The starting design is a 64-residue minibinder with three helices, set against a T9SS type A sorting domain-containing protein from a Calditrichota bacterium.

Target sequence: MFATDAESFYILKFDSTATAIEADPQLPEAVVLQRNYPNPFNPSTTIEFSLPKHYDAELNIFDAQGRMVETLLADRLSAGTYQVEWNAARYASGVYFYQLRLRDSGAGAAPKIVETRKLLFLK

Starting binder: SNFLEDPENFKKLRELARQFAQSTDPKEKREIIRRMAELPGFLSPEELKAVEEYFRKKEEKAKQ

This is the structural model for those sequences.
Amino acid sequence: MFATDAESFYILKFDSTATAIEADPQLPEAVVLQRNYPNPFNPSTTIEFSLPKHYDAELNIFDAQGRMVETLLADRLSAGTYQVEWNAARYASGVYFYQLRLRDSGAGAAPKIVETRKLLFLK
Amino acid sequence: SNFLEDPENFKKLRELARQFAQSTDPKEKREIIRRMAELPGFLSPEELKAVEEYFRKKEEKAKQ
Repeated sequence: MFATDAESFYILKFDSTATAIEADPQLPEAVVLQRNYPNPFNPSTTIEFSLPKHYDAELNIFDAQGRMVETLLADRLSAGTYQVEWNAARYASGVYFYQLRLRDSGAGAAPKIVETRKLLFLK
Repeated sequence: SNFLEDPENFKKLRELARQFAQSTDPKEKREIIRRMAELPGFLSPEELKAVEEYFRKKEEKAKQ
């Protein structure tokens, strides 16, 4: 199936397509969950991630015991780069984790992409 | 993210993070950070420097 207008045509001609390299330097080519900045932080930090296509996205914060303490984002997102701020002022100093969970939109059994990184909150 | 993909690293990190969160002793907290820094790939050199400076500044303020 050729789900996209130009891209499916390139896929059929895959061995010869150099244009895929130059398709769009502005759009992400892969899922990337960046290290938060600043880190360590007090009380706020920015979490940046990028998506190469549509996903149902969830960005959650967990404490050191693995308990979810906050959901920062839960939405259907298009391809692009996103920044989400976390203000941790009401929590204790410590190590936390942020986790990006992605599911393909419209595909109920689609593989889940899960990426996790640490946060150092030092009040 | 490669660090957290190893279950043994994840287990070690969670235990150290628990100890850090429960500690009230600045010297103990610094030791726990040192142990985290020894875990391959957990702290970047920049992060380690920032944490050491944080604890250095806290000690200086406690003396004032």

Every structure here, and every effect on binding, is computed rather than measured.

The binder lies across a largely hydrophobic patch of target strands. Its Leu4 and Leu13 rest on target Phe97, its Ala17 and Met36 on target Val95, and its Phe20 and Tyr54 on target Leu122. Arg14 in the binder's first helix, Phe42 in a loop, and Glu47, Tyr54 and Lys58 in the third helix add hydrogen bonds.

Does the mutant with Ala21→Ile and Phe42→Ile outperform the starting design at binding?

No, it is predicted to fall far short. Binder Phe42 lies against target Lys118 and hydrogen-bonds to it through its own backbone, while binder Ala21 has no steady contact. The mutant cannot be placed reliably on the target, and either substitution could be responsible.

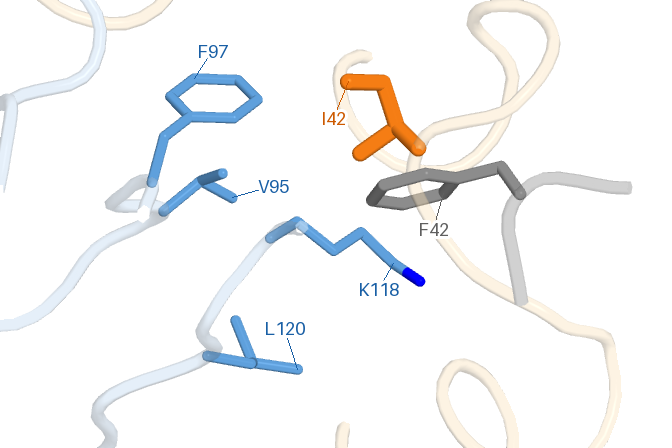
Phe42→Ile, with the old side chain in gray, the new one in orange, and target Val95, Phe97, Lys118 and Leu120 in blue. These views use one predicted model apiece and draw its polar contacts as dashes; some don't hold up in repeat predictions, and the text doesn't count them.

Would the binder bind better or worse after Phe42→His and Leu43→Asp?

Worse, the prediction says. Binder Phe42 rests on target Lys118, and binder Leu43 grazes target Lys118 and Leu120. Making both polar may deprive the loop of hydrophobic packing, though the mutant's position is too uncertain to show it.

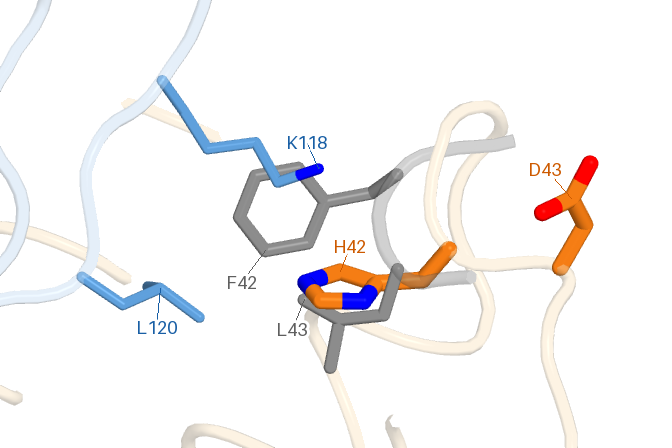
Phe42→His and Leu43→Asp, overlaid on the earlier pose beside target Lys118 and Leu120.

Do Arg18→Gln and Val51→Pro reduce how well the binder holds onto the target?

Yes, the predicted hold is greatly reduced. Binder Arg18 only brushes target Ala64 and Gln65, whereas binder Val51 sits against target Pro40. No dependable arrangement emerges for the mutant. Proline may disrupt the third helix, but its effect is not isolated.

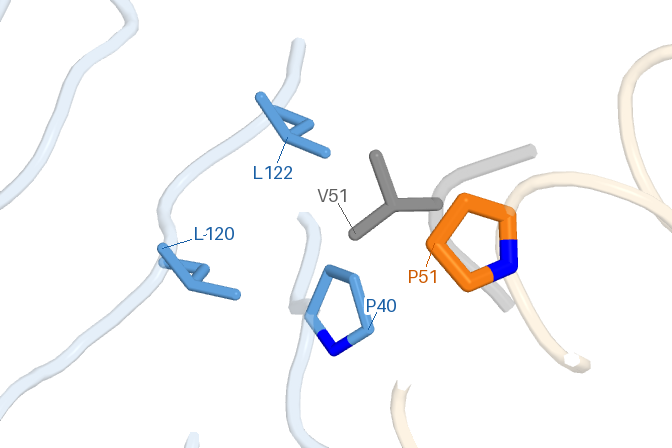
Val51→Pro, overlaid on the earlier pose with target Pro40, Leu120 and Leu122.

Do Leu13→Met and Glu47→Asn hurt or help binding?

They are predicted to hurt it badly. Binder Leu13 contacts target Phe97, and binder Glu47 makes a hydrogen bond to target Asn39 and a salt bridge with target Lys118. The mutant's contacts are uncertain, and this pair alone cannot show which substitution matters.

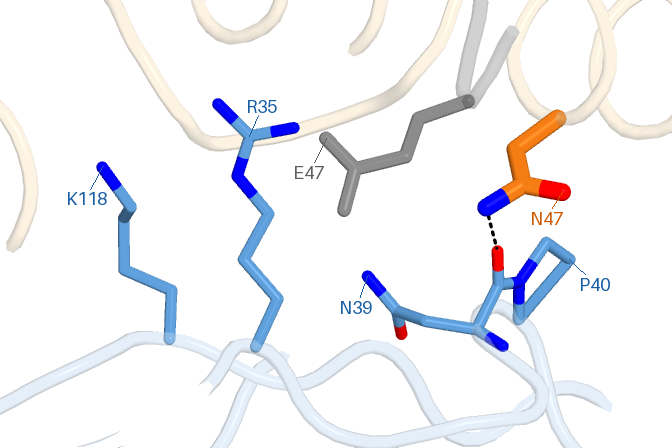
Glu47→Asn among target Arg35, Asn39, Pro40 and Lys118.

Consider Phe42→Arg. Does it raise, lower or preserve binding?

It sharply lowers predicted binding. The binder's aromatic ring lies along target Lys118, and with arginine there the binder has no clear placement. A positive charge beside a lysine, together with the loss of the ring, plausibly explains the drop.

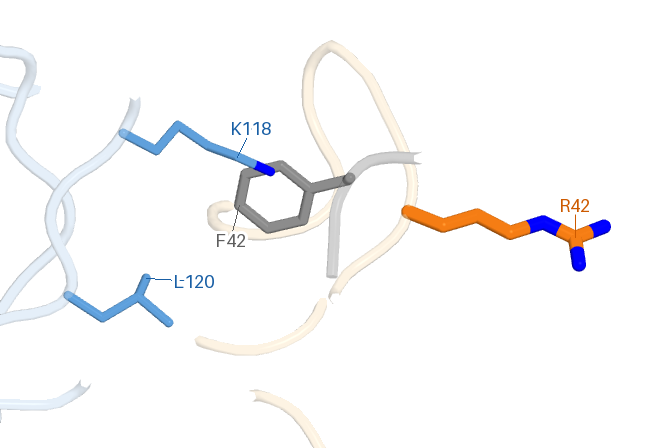
Phe42→Arg next to target Lys118 and Leu120.

Does Glu47→Asn alone outperform the starting design?

No, it is predicted to underperform by a wide margin. Asparagine is shorter than glutamate and neutral, so it cannot keep the salt bridge with target Lys118 and may not reach target Asn39. The mutant has no reliable bound position, and this substitution could by itself account for the earlier loss alongside Leu13→Met.

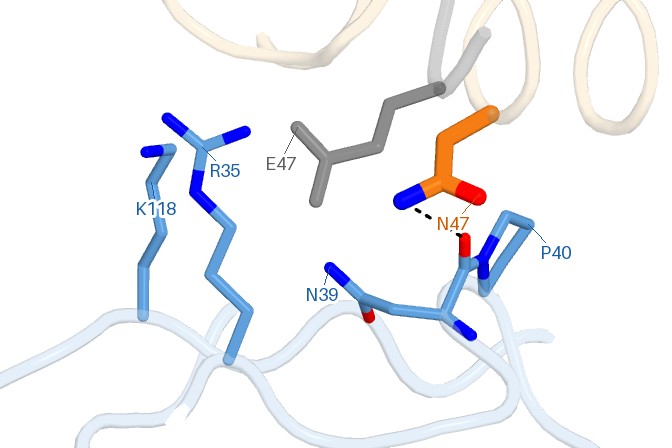
Glu47→Asn with target Arg35, Asn39, Pro40 and Lys118.

Would binding be better or worse after Arg14→Asn?

Much worse, as modelled. Binder Arg14 hydrogen-bonds to the backbone of target Gln65. Asparagine can also donate hydrogen bonds but may be too short to reach this target loop, although the mutant's uncertain placement leaves that unconfirmed.

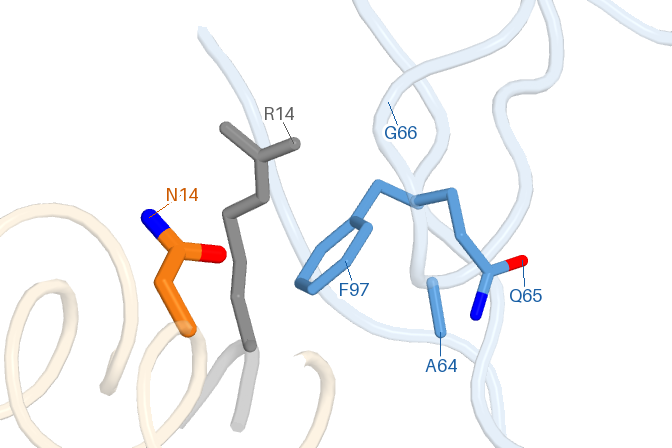
Arg14→Asn, overlaid on the earlier pose near target Ala64, Gln65, Gly66 and Phe97.

Do Ala17→Val and Ala21→Val loosen the binder's hold?

Yes, the computed hold is far weaker. Binder Ala17 fits against target Val95, binder Ala21 has no regular partner, and the mutant finds no convincing fit. Valine is bulkier and less suited to helices than alanine, so crowding or a less stable first helix could be the cause.

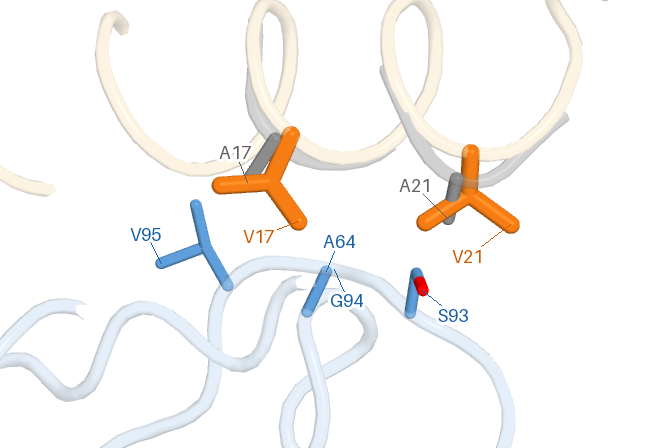
Ala17→Val and Ala21→Val, overlaid on the earlier pose with target Ala64, Ser93, Gly94 and Val95.

Does Leu43→Met hurt or help?

Neither: predicted binding is about the same, so the substitution is not kept. Binder Leu43 lightly touches target Lys118 and Leu120, and methionine grazes only the latter, while binder Phe20 gains contact with target Ser93. A flexible hydrophobic chain seems an adequate stand-in at this marginal position.

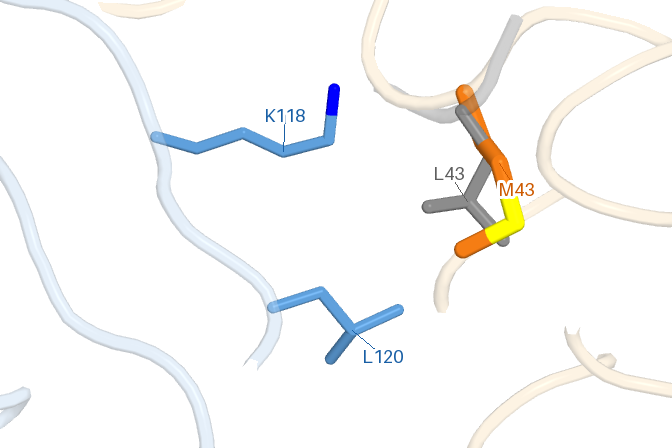
Leu43→Met beside target Lys118 and Leu120, with the old binder overlaid on the new pose.

Consider Leu43→Ile. Does it raise, lower or preserve binding?

It lowers predicted binding. Leucine's faint contacts with target Lys118 and Leu120 disappear, and isoleucine makes no steady ones. Since methionine is tolerated, branching close to the backbone may be what suits this binder loop poorly.

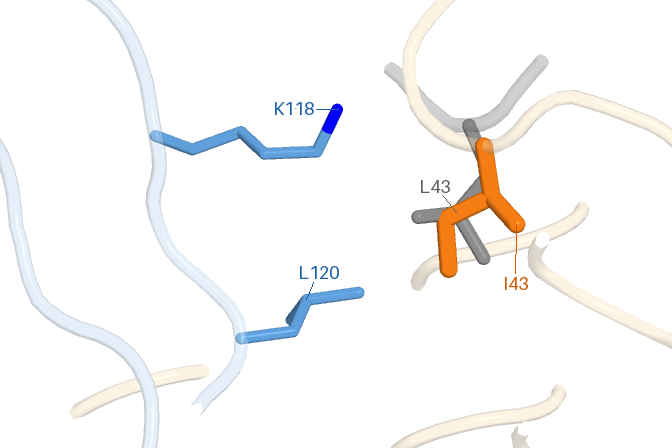
Leu43→Ile near target Lys118 and Leu120.

Does the Phe3→Tyr mutant outperform the starting design?

Yes, it is predicted to bind better and becomes the best design so far. Binder Phe3 has no steady target contact, whereas tyrosine just reaches target Lys118. Its hydroxyl may suit that polar neighbour, but binder Lys58 loses its hydrogen bond to the backbone of target Lys123, so the contacts do not fully explain the gain.

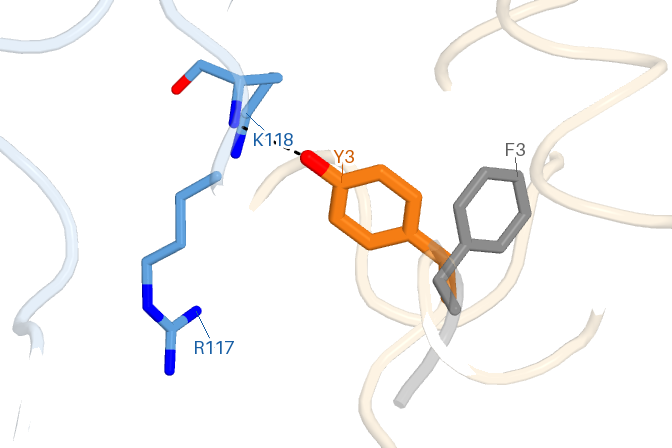
Phe3→Tyr beside target Arg117 and Lys118.

Would this Tyr3 design bind better or worse after Arg14→Gly and Tyr54→Met?

Far worse, by prediction. Here binder Arg14 bonds to the backbone of target Ala64 and leans on target Phe97, while binder Tyr54 covers target Leu122 and Lys123 and bonds to the latter's backbone. Neither replacement offers an equivalent side-chain hydrogen bond, and glycine can loosen a helix. Either effect might explain why the mutant cannot be placed with confidence.

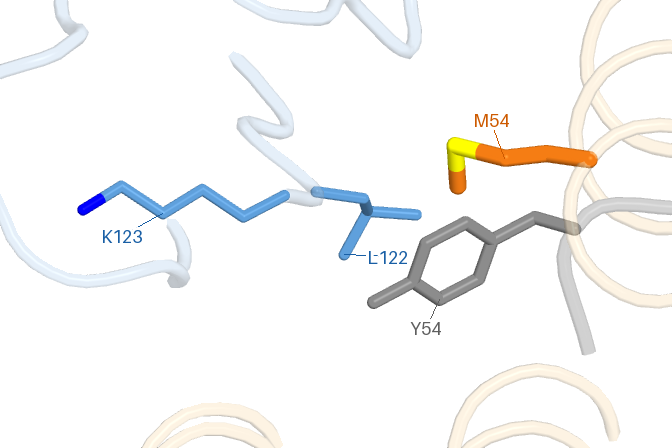
Tyr54→Met against target Leu122 and Lys123.

Does Ala17→Ser reduce how well the binder holds on?

No, the predicted hold becomes firmer, and Ser17 joins Tyr3 in the best design so far. Alanine rests on target Val95, while serine only skims target Ala64 and Val95. Binder Leu4 also loses contact with target Arg117, and binder Glu47 loses a salt bridge with target Arg35. Serine is presumably small enough to fit, but these contacts do not explain the improvement.

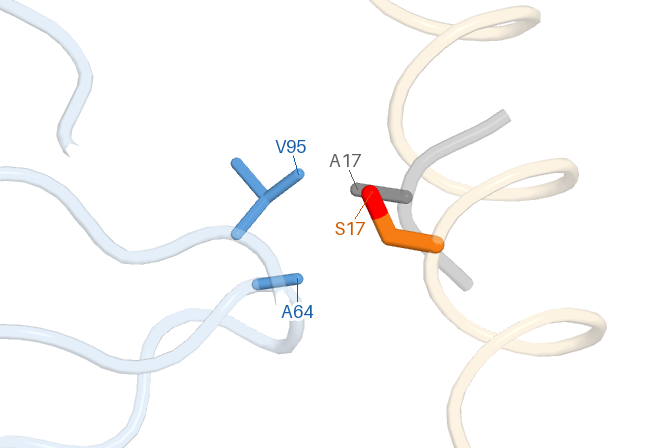
Ala17→Ser with target Ala64 and Val95.

Does Ala21→Leu hurt or help binding?

It hurts predicted binding greatly. Binder Ala21 has no steady contact, whereas leucine brushes target Gln65, Ala92 and Ser93. Binder Ser17 settles onto target Val95, but binder Glu47 loses its salt bridge with target Lys118. Extra bulk may shift the binder, which would also fit the poor results of the pairs containing isoleucine or valine here.

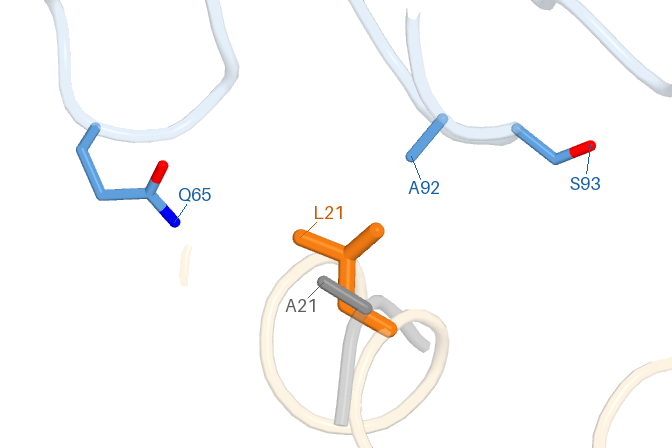
Ala21→Leu near target Gln65, Ala92 and Ser93.

Consider Phe10→Tyr with Arg14→Asn. Do they raise, lower or preserve binding?

They lower computed binding steeply. In the best design so far, binder Phe10 lies against target Phe97 and binder Arg14 grazes target Ala64 and Gln65. The mutant has no trustworthy placement. Arg14→Asn is already damaging alone in the starting design, so little can be concluded about the tyrosine.

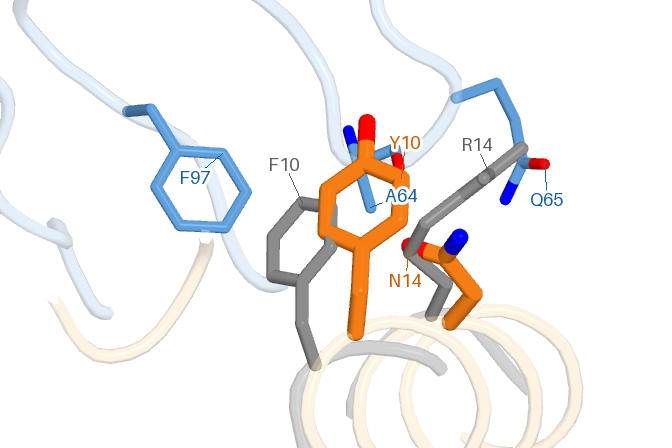
Phe10→Tyr and Arg14→Asn, overlaid on the earlier pose with target Ala64, Gln65 and Phe97.

Does the mutant with Phe20→Tyr and Tyr54→Trp outperform the best design so far?

No, it is expected to bind far less well. Binder Phe20 covers target Ser93, Gly94 and Leu122, but tyrosine only skims the first two. Binder Trp54 keeps the contact with target Leu122 and the bond to the backbone of target Lys123, yet no longer packs against that lysine. Binder Ser17 gains contact with target Ala64, while binder Tyr3 and Val51 lose their packing against target Lys118 and Pro40, respectively. One or both larger side chains may unsettle the fit.

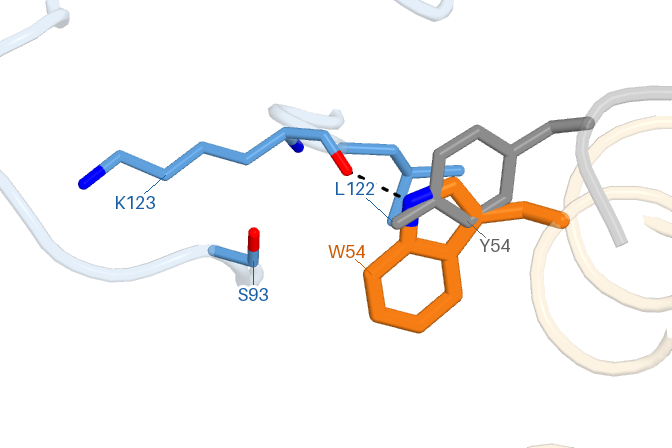
Tyr54→Trp with target Ser93, Leu122 and Lys123.

Would the binder bind better or worse after Arg14→Gln and Ile33→Met?

Better, according to the prediction, and both are carried forward. Where binder Arg14 only grazes the target loop, glutamine hydrogen-bonds to the backbone of target Ala64 and uses its own backbone to bond with target Gln65. Binder Met33 contacts target Leu120 as isoleucine does, and binder Tyr3 gains packing against target Phe97. Glutamine is one carbon longer than asparagine, suggesting that reach matters more than charge at position 14, though neither substitution is tested alone.

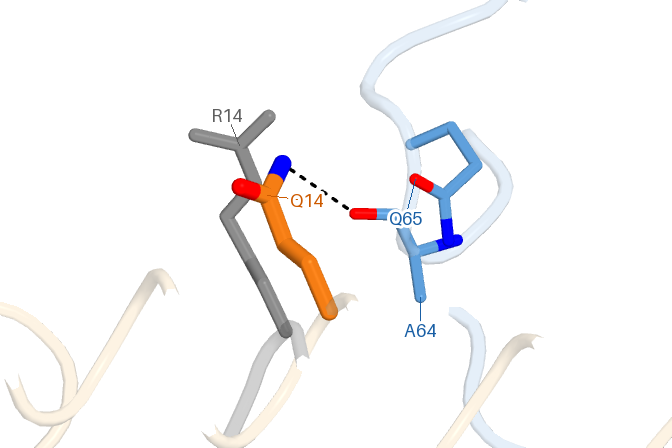
Arg14→Gln beside target Ala64 and Gln65.

Does Phe20→Tyr on its own weaken the hold of this design?

Yes, the modelled hold is much weaker. Binder Phe20 spans target Ser93, Gly94 and Leu122, and tyrosine retains only the glycine contact. The added hydroxyl probably lacks room or a polar partner, and may likewise account for the loss seen alongside Tyr54→Trp.

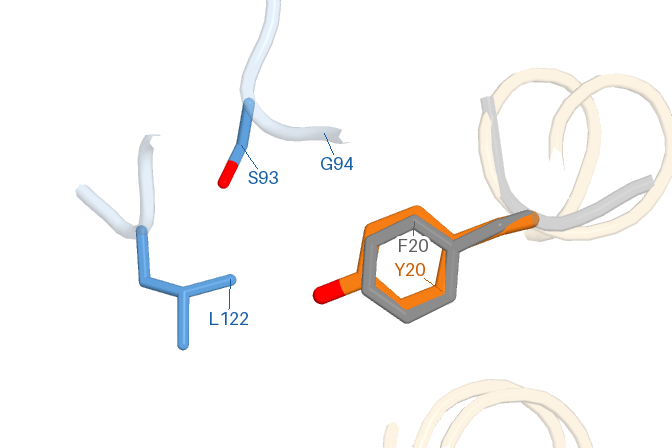
Phe20→Tyr near target Ser93, Gly94 and Leu122, with the old binder overlaid on the new pose.

Do Leu4→Met and Leu13→Met hurt or help binding?

They are predicted to help, and both are kept. Binder Leu4 rests on target Phe97, and methionine extends that contact to target Thr116. Binder Leu13 by now only brushes target Val95 and Phe97, whereas methionine packs against the ring. Binder Ser17 gains packing against target Val95, while binder Phe10 loses it against target Phe97. The longer, flexible chains may follow this surface more closely, but their contributions cannot be separated.

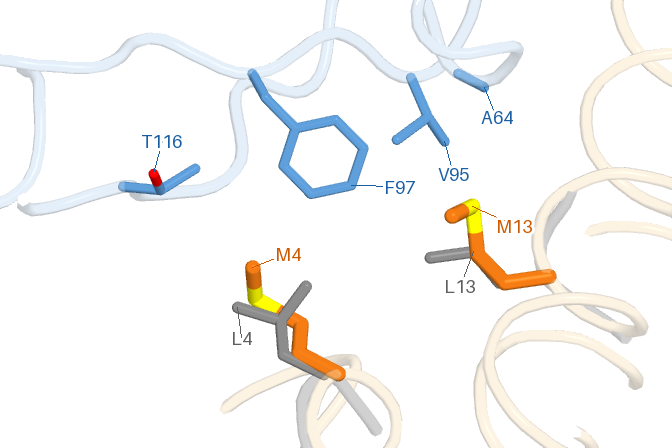
Leu4→Met and Leu13→Met with target Ala64, Val95, Phe97 and Thr116.

Which design comes out best overall?

It is this last mutant, which carries Phe3→Tyr, Leu4→Met, Leu13→Met, Arg14→Gln, Ala17→Ser and Ile33→Met. It is predicted to bind far better than the starting design, and its interface is modelled with confidence.

Final binder: SNYMEDPENFKKMQELSRQFAQSTDPKEKREIMRRMAELPGFLSPEELKAVEEYFRKKEEKAKQ

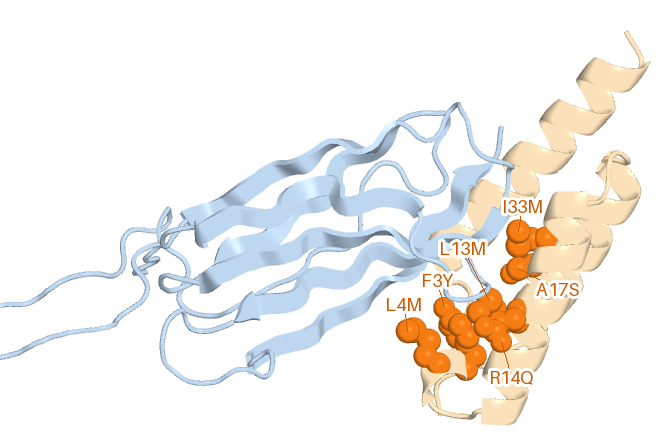
The whole final complex, with the target in pale blue, the binder in pale orange and the side chains that differ from the start as orange spheres.

What does this target want from a binder?

The predictions favor close hydrophobic cover over the target's strands. Binder Met4 and Met13 meet target Phe97, binder Met36 and Phe42 meet target Val95, and binder Met33 meets target Leu120, although the new methionines improve the design only as members of pairs. Phenylalanine is favored at binder position 20, over target Ser93, Gly94 and Leu122, and at binder position 42, along target Lys118.

Around that patch, they favor polar groups with enough reach: binder Glu47 for target Asn39 and Lys118, binder Gln14 for the target loop at Ala64 and Gln65, and binder Tyr54 and Lys58 for the backbone of target Lys123. Elsewhere on the binder, they prefer tyrosine at position 3, a small serine at 17, alanine at 21, and leucine or methionine at 43.

Single substitutions in the binder argue against asparagine at 14 or 47, tyrosine at 20, leucine at 21, arginine at 42 and isoleucine at 43. Pairs add a less certain warning against glycine, proline or extra bulk on the helix faces that meet the target.